# Side-chain swaps in a minibinder against elongation factor Ts

The target is bacterial elongation factor Ts.

Target sequence: MDNKKIIELVKKLRAEMGLGIMEIKAALEEADGDEKKAKEILKVKGFEKAKKRAEKETHQGIVASYTHSTGKIGVMVELLCETDFVAKNEEFVRLAKELCLQVAAMEPENVEKLLEQEYIKDSTQKIKDLVIALSAKFGEKIKIGRMERFEI

Starting binder sequence: SRPQAEALYDVIIEMLPELIRALEGINEEDAAEVQSIASAVENGGAGEIDFDQSEKVLRRIIRRYKSNPKLKRKLRSLLKIFELIKAQ

Modelled complex:
């Protein structure tokens, strides 16, 4: 295989998928340099990692909140993870805040419904895809805990 | 509901700065039109926003940037949010 072509493909796939360089290299090697096949491999491996993480305990996380300035709507969401290092990360904190705004605007009945919603800022992704991508990036189980929405 | 519409306005307000900066790097006139929409949202909500005109502007801009999928996705999401507010 052409090493220059593989390096370019790794950079491309990292920018598109946000995955680690070593995982992408392994997938490209398994796919014999075929980009489409490597993407399929990475999606399958990401799903399998999420299944293995389902057994892990999440002892850390944050509680994020949103209130509108009128005081007529308020939301709290738990975003849970394994370590305090991830809980303090800016991307993790940002996702928790985005979830609050999503809940405020789109009124999911529960967490299962929230996970299946299209992300309001980019309808090509579901909320569960955001959680899975962040979990894959950090290599930790991440899940949405409790959520509450009040409207008066 | 009104509180839901207010939350949708906050979503728009959070999306707009990045979108405007992206347009300024490409077409200052399009950026100015989106900035005008942003100002209307920030200043008055439903009473100050001409939803039909805002949707017309956004659809025209979307057609101009068919070959820029990241920008196109953001513009389409914004358009969907306006449609949700209008339906309230």
């Amino acid at each position: 295989m052409d090493n220059k072509k593989i390096i370019e493909l790794v950079k491309k796939l990292r920018a598109e998928m946000g995955l680690g360089i070593m995982e992408i290299k392994a997938a490209l090697e398994e796919a014999d340099g075929d980009e489409k096949k490597a993407k399929e491999i990475l999606k399958v491996k990401g799903f399998e990692k999420a299944k293995k993480r389902a057994e892990k305990e999440t002892h850390q996380g944050i509680v994020a909140s949103y209130t509108h300035s009128t005081g007529k709507i308020g939301v709290m969401v738990e975003l849970l993870c394994e370590t305090d290092f991830v809980a303090k990360n800016e991307e993790f904190v940002r996702l928790a805040k985005e979830l609050c705004l999503q809940v405020a605007a789109m009124e999911p009945e529960n967490v299962e419904k929230l996970l299946e919603q299209e992300y309001i800022k980019d309808s090509t992704q579901k909320i569960k895809d955001l959680v899975i991508a962040l979990s894959a990036k950090f290599g930790e189980k991440i899940k949405i805990g409790r959520m509450e929405r009040f409207e008066i | 509901s009104r509180p839901q519409a207010e939350a949708l306005y906050d979503v728009i307000i959070e999306m707009l700065p990045e979108l405007i900066r992206a347009l300024e790097g490409i077409n200052e006139e399009d950026a100015a039109e989106v900035q005008s929409i942003a100002s209307a949202v920030e200043n008055g909500g439903a009473g100050e926003i001409d939803f039909d005109q805002s949707e017309k502007v956004l659809r025209r801009i979307i057609r101009r940037y068919k070959s820029n999928p990241k920008l196109k996705r953001k513009l389409r999401s914004l358009l969907k949010i306006f449609e949700l507010i209008k339906a309230q």

All structures and binding effects described here were computed, and none was measured.

## Design 1: V11->I/E14->Q/I85->V

The swaps V11->I/E14->Q/I85->V ranked higher than the starting binder, so this design became the reference. In the binder's first helix, I11 lay against target L101, I120 and K121, as valine had, but with an extra carbon to offer that largely nonpolar patch. E14 had formed a salt bridge with target K121 while sitting close to the like-charged target E98. Q14 hydrogen-bonded to K121 instead, presumably without the repulsion, though it gave up a contact with L101. Position 85, in the fourth helix, had no lasting contact with the target either way. No single swap could be credited.

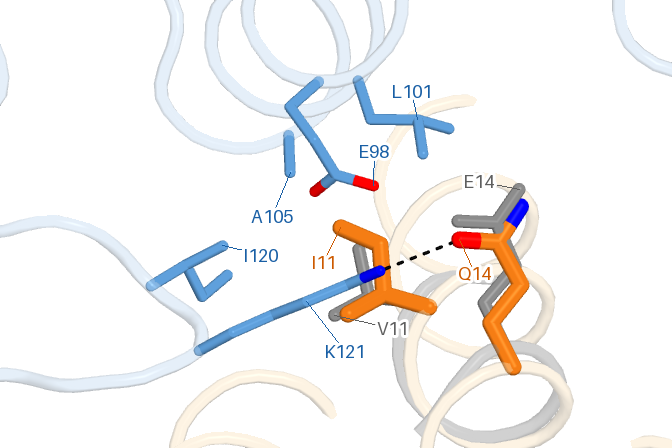
V11->I and E14->Q near target E98, L101, I120 and K121, with old side chains in gray, new ones in orange and target residues in blue. Here and below, any dashes link polar atoms that lie close in one sampled model; the text counts only contacts that most of the models share.

## Design 2: L84->M

L84->M was predicted to be neutral, and the reference kept its leucine. Both side chains reached from the fourth helix to target M106. They are similar in size and hydrophobicity, which probably made them interchangeable here.

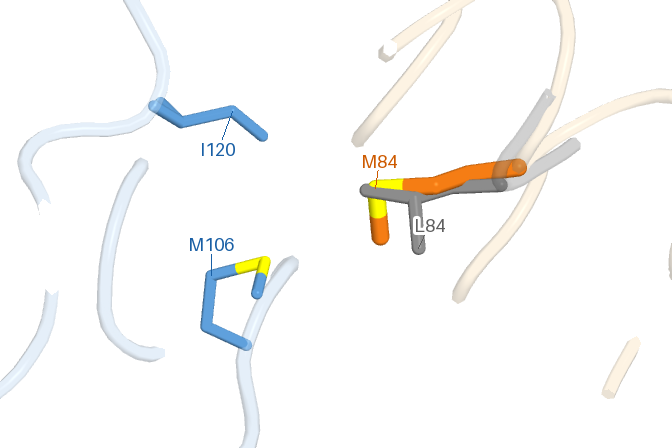
L84->M beside target M106 and I120.

## Design 3: V34->I

V34->I ranked about level with the reference and was not carried forward. Neither residue at this position in the second helix engaged the target. Elsewhere, binder K80 traded its hydrogen bond to target S123 for a salt bridge with target E118, with no apparent net benefit.

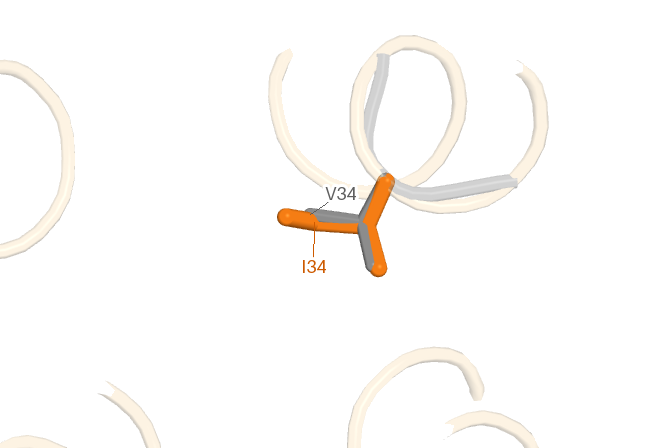
V34->I, with the old binder laid onto the new pose and no target residue close enough to draw.

## Design 4: P3->Q/E6->Q/K80->Q

P3->Q/E6->Q/K80->Q was predicted to bind worse than the reference. Binder P3 had rested against target K72, I73 and E151. Glutamine lost K72 but added a hydrogen bond to the backbone of target I152. Q6 still touched target H68 and hydrogen-bonded to target T70, and Q80 retained the bond to target S123.

Binder S1, however, lost its hydrogen bond to E151, and binder A7 lost contact with target Y66. Removing the rigid proline may have unsettled the start of the helix, although the other swaps could also have contributed.

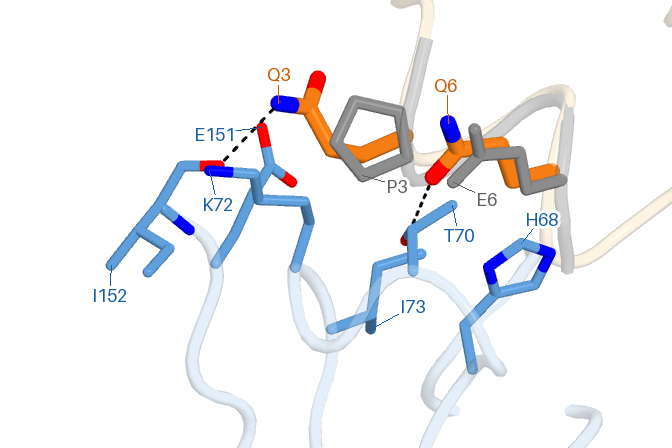
P3->Q and E6->Q among target H68, T70, K72, I73, E151 and I152.

## Design 5: S1->A/D10->E/R73->K

Although chemically modest, S1->A/D10->E/R73->K ranked lower than the reference. Alanine lacks the hydroxyl of binder S1, and the hydrogen bond to target E151 disappeared. Binder D10 had hydrogen-bonded to target Y66, whereas the longer glutamate only leaned on it. In the fourth helix, K73 kept arginine's contact with target T124 and gained a salt bridge with target D122. The lost hydrogen bonds may have outweighed that gain.

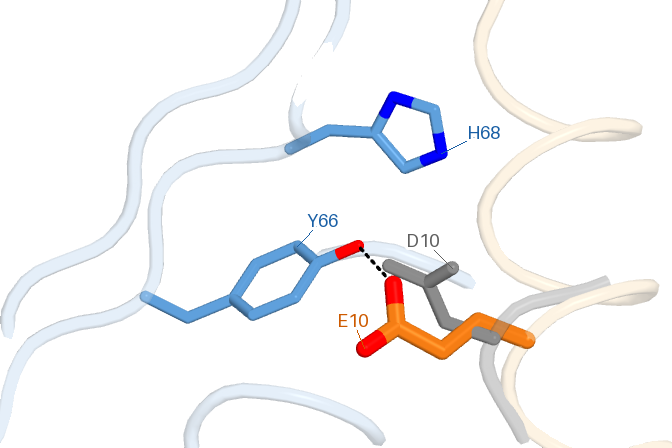
D10->E next to target Y66 and H68.

## Design 6: Q4->H

On its own, Q4->H was computed to be unfavorable. Binder Q4 had lain along target A105 and E107 and hydrogen-bonded to the A105 backbone. H4 bonded to A105 through its own backbone, left E107, and met target I73 and E151 instead. Its neighbors shifted too: binder S1 let go of E151, and binder P3 moved from target K72 and I73 to M106. The shorter, stiffer ring seemed to fit only by displacing the binder's N-terminus.

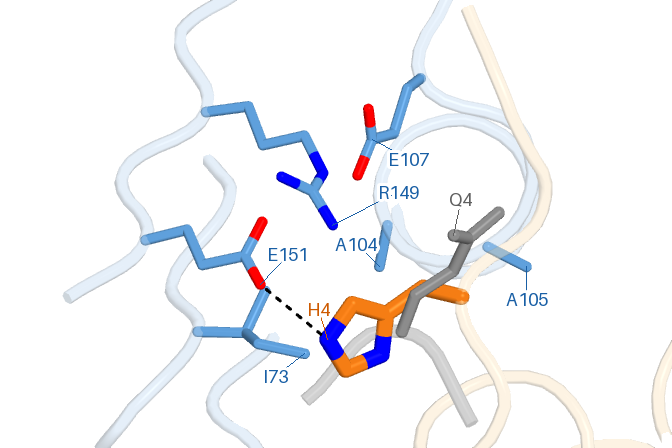
Q4->H with target I73, A105, E107 and E151.

## Design 7: Q4->R/L8->R/I81->K

Q4->R/L8->R/I81->K was predicted to be severely damaging. The binder could not be placed reliably, so the new contacts were unknown. In the reference, binder Q4 and L8 both touched target A105, and binder I81 touched target I120. Putting charges in place of two hydrophobic residues facing nonpolar side chains was a plausible cause, but this design could not separate the three swaps.

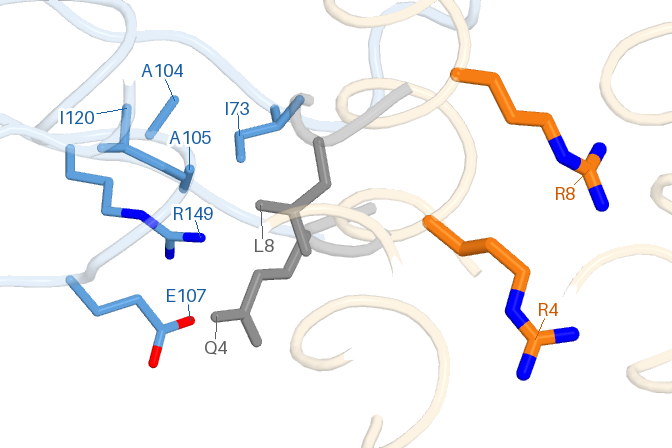
Q4->R and L8->R laid onto the earlier design's pose, near target A105, E107 and I120.

## Design 8: S1->A/I81->F/L84->E

S1->A/I81->F/L84->E ranked far below the reference and gave no dependable model of the complex. It removed the hydroxyl that had bonded to target E151, put a bulky ring where binder I81 had met target I120, and replaced the leucine against target M106 with an acid. Position 84 had accepted methionine, but a carboxylate is much harder to shield from water. Crowding at position 81 was another possible cause.

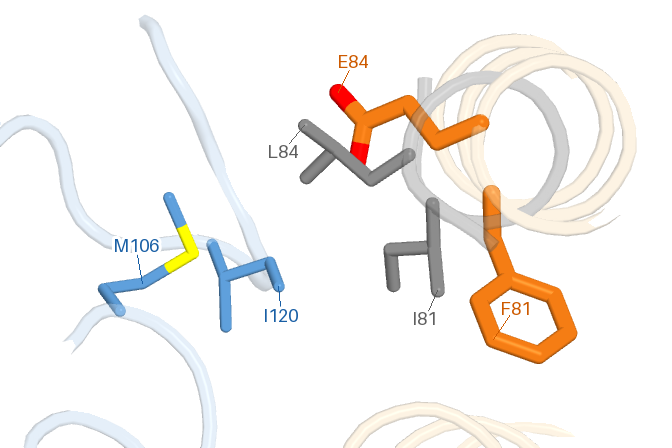
I81->F and L84->E beside target M106 and I120.

## Design 9: A7->R/D10->N/S77->T

The combination A7->R/D10->N/S77->T was computed to be strongly unfavorable, and its position on the target was uncertain. Binder A7 had sat against target Y66 and A104, probably with little room for arginine. D10->N removed the charge from the hydrogen-bond partner of Y66. S77->T added a methyl group where the binder's fourth helix bonded to the backbone of target K121. Arginine was the most obvious suspect on size, but was not tested alone.

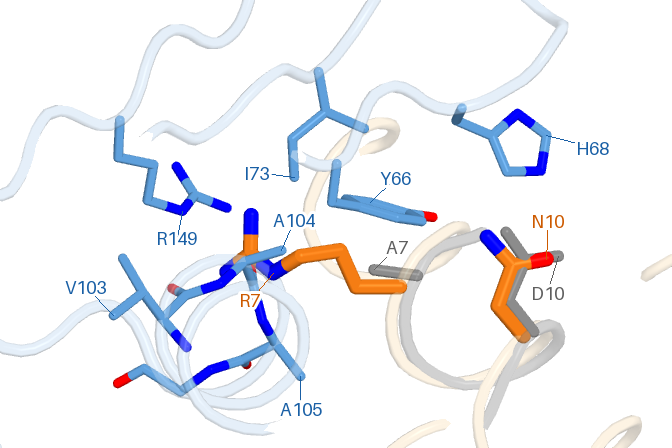
A7->R and D10->N laid onto the earlier design's pose, near target Y66, H68, A104 and A105.

## Design 10: E6->L/M15->A/R73->K

With E6->L/M15->A/R73->K, the binder was predicted to bind worse. L6 stayed against target H68 and T70 but could not make glutamate's hydrogen bond to T70. Shortening binder M15 removed its contact with target K121, and the bond from binder Q14 to that lysine vanished too. K73 left target T124 and paired with target D122. A looser hold on K121 might have explained the decline, although R73->K had now appeared in two lower-ranking designs.

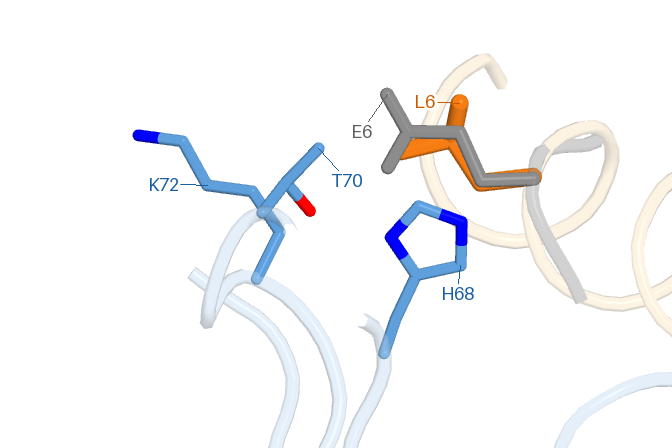
E6->L alongside target H68, T70 and K72.

## Design 11: I11->L

The single swap I11->L ranked lower than the reference. Leucine touched the same target residues, L101, I120 and K121, so these contacts did not explain the drop. Farther away, binder K80 lost its bond to target S123, but that had also happened in the neutral design 3. Isoleucine branches closer to the backbone, and that shape may have fitted the patch better.

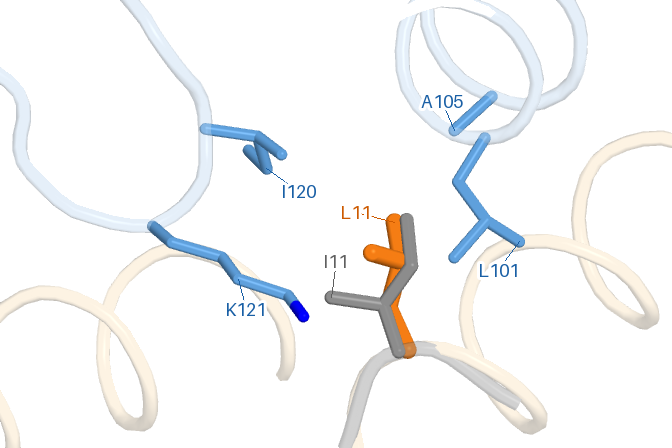
I11->L against target L101, I120 and K121.

## Design 12: I11->D

I11->D was predicted to be highly deleterious, leaving no reliable bound arrangement. Aspartate offered a short, charged side chain where isoleucine had covered target L101, I120 and K121. Lost hydrophobic contact and the cost of burying a charge were the likely reasons, and the nearby lysine apparently could not compensate.

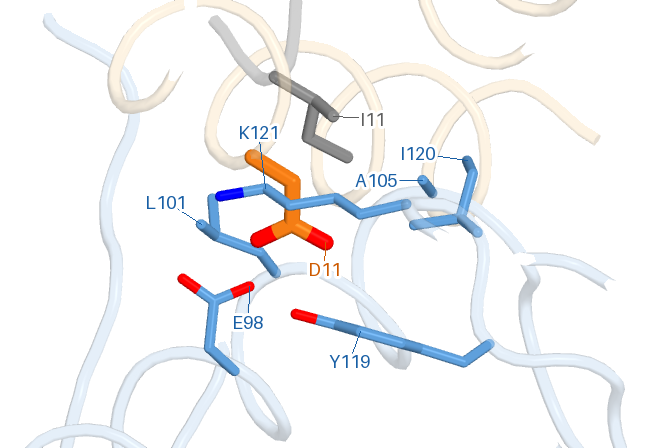
I11->D laid onto the earlier design's pose, near target E98, L101, I120 and K121.

## Design 13: Q4->E/L8->P/K80->Y

Q4->E/L8->P/K80->Y was predicted to bind far worse, and no trustworthy complex emerged. Proline replaced the leucine that had touched target A105, and probably disrupted the binder's first helix. Glutamate at position 4 would have brought a like charge toward target E107, while tyrosine replaced the flexible lysine that had bonded to target S123. Any of the three could have contributed.

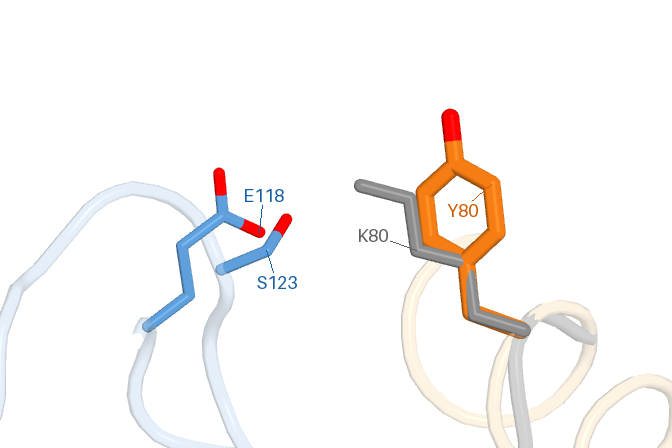
K80->Y laid onto the earlier design's pose, near target E118 and S123.

## Design 14: Q4->R

Q4->R by itself was predicted to be advantageous, and it joined the design 1 swaps in a new reference. Arginine preserved glutamine's contact with target A105 and the hydrogen bond to its backbone, and added a salt bridge with target E107. A long, flexible cation could apparently serve both partners, which histidine had not done. This also pointed to L8->R, I81->K or both as the trouble in design 7.

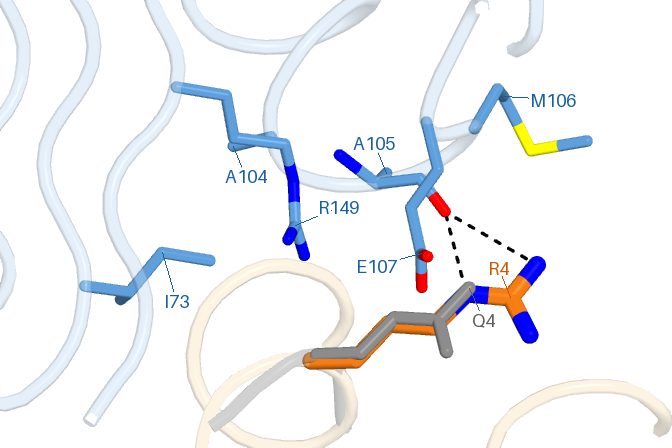
Q4->R with target A104, A105, M106 and E107.

## Design 15: D10->L

D10->L ranked far lower than the new reference. Leucine still touched target Y66 but could not hydrogen-bond to it, and no other contact was lost. That suggested the bond mattered greatly, consistent with its loss in design 5, where glutamate kept the charge but had a different reach.

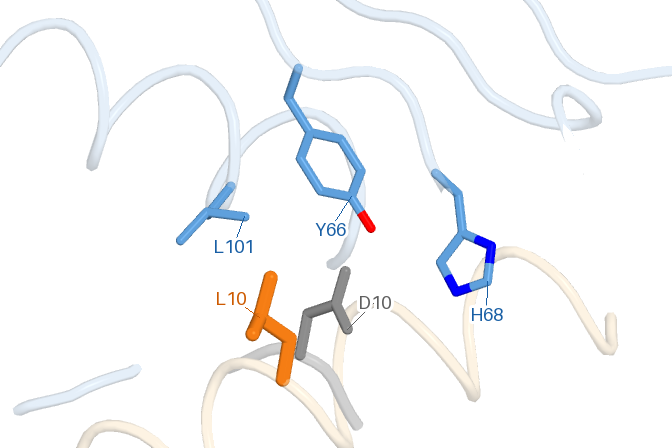
D10->L near target Y66, H68 and L101.

## Design 16: E6->L

E6->L alone was predicted to be tolerated, with no real change in rank, and was not kept. In this reference, binder E6 touched only target H68, while leucine also reached target T70 and K72. The salt bridges from binder R4 to target E107 and from binder R73 to target D122 were lost, perhaps offsetting the extra contact. Though the background differed, this made M15->A or R73->K the likelier problem in design 10.

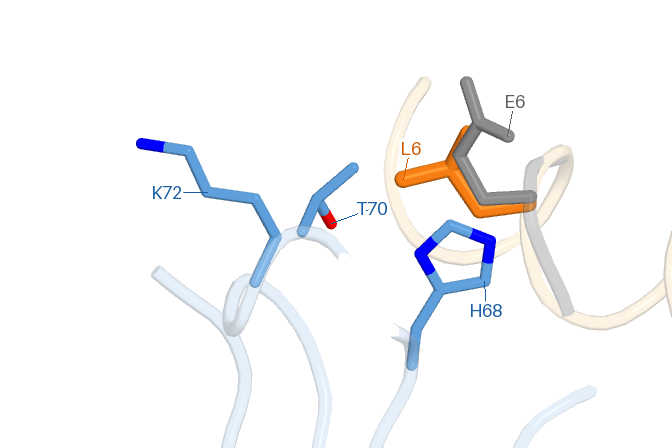
E6->L against target H68, T70 and K72.

## The final design and what the target wants

The best binder was design 14, carrying Q4->R/V11->I/E14->Q/I85->V. It ranked higher than the start, and its interface was modelled with confidence.

Final binder sequence: SRPRAEALYDIIIQMLPELIRALEGINEEDAAEVQSIASAVENGGAGEIDFDQSEKVLRRIIRRYKSNPKLKRKLRSLLKIFELVKAQ

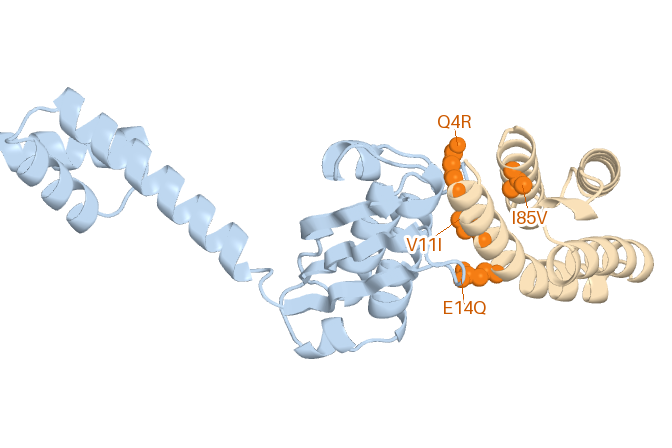
The whole final complex, with the target in pale blue, the binder in pale orange and side chains that differ from the start as orange spheres.

The binder's first and fourth helices carried the interface, and the clearest evidence came from single swaps in the first. The predictions favored arginine at position 4 to span target A105 and E107, aspartate at 10 to hydrogen-bond with target Y66, and isoleucine at 11 against target L101, I120 and K121. They disfavored histidine at 4, leucine at 10, and leucine or especially aspartate at 11.

Less directly, combined swaps favored a neutral Q14 and a long M15 beside target K121, a small A7, and hydrophobic L8 and I81 against target A105 and I120. They also supported leaving binder S1 and P3 near target E151, and binder R73, S77 and K80 along the target loop from E118 to T124. Binder positions 6, 34 and 84 accepted the hydrophobic replacements tried singly, without gain. Overall, the predictions favored avoiding charges at the nonpolar contacts, bulk at position 7 and proline in the middle of the first helix.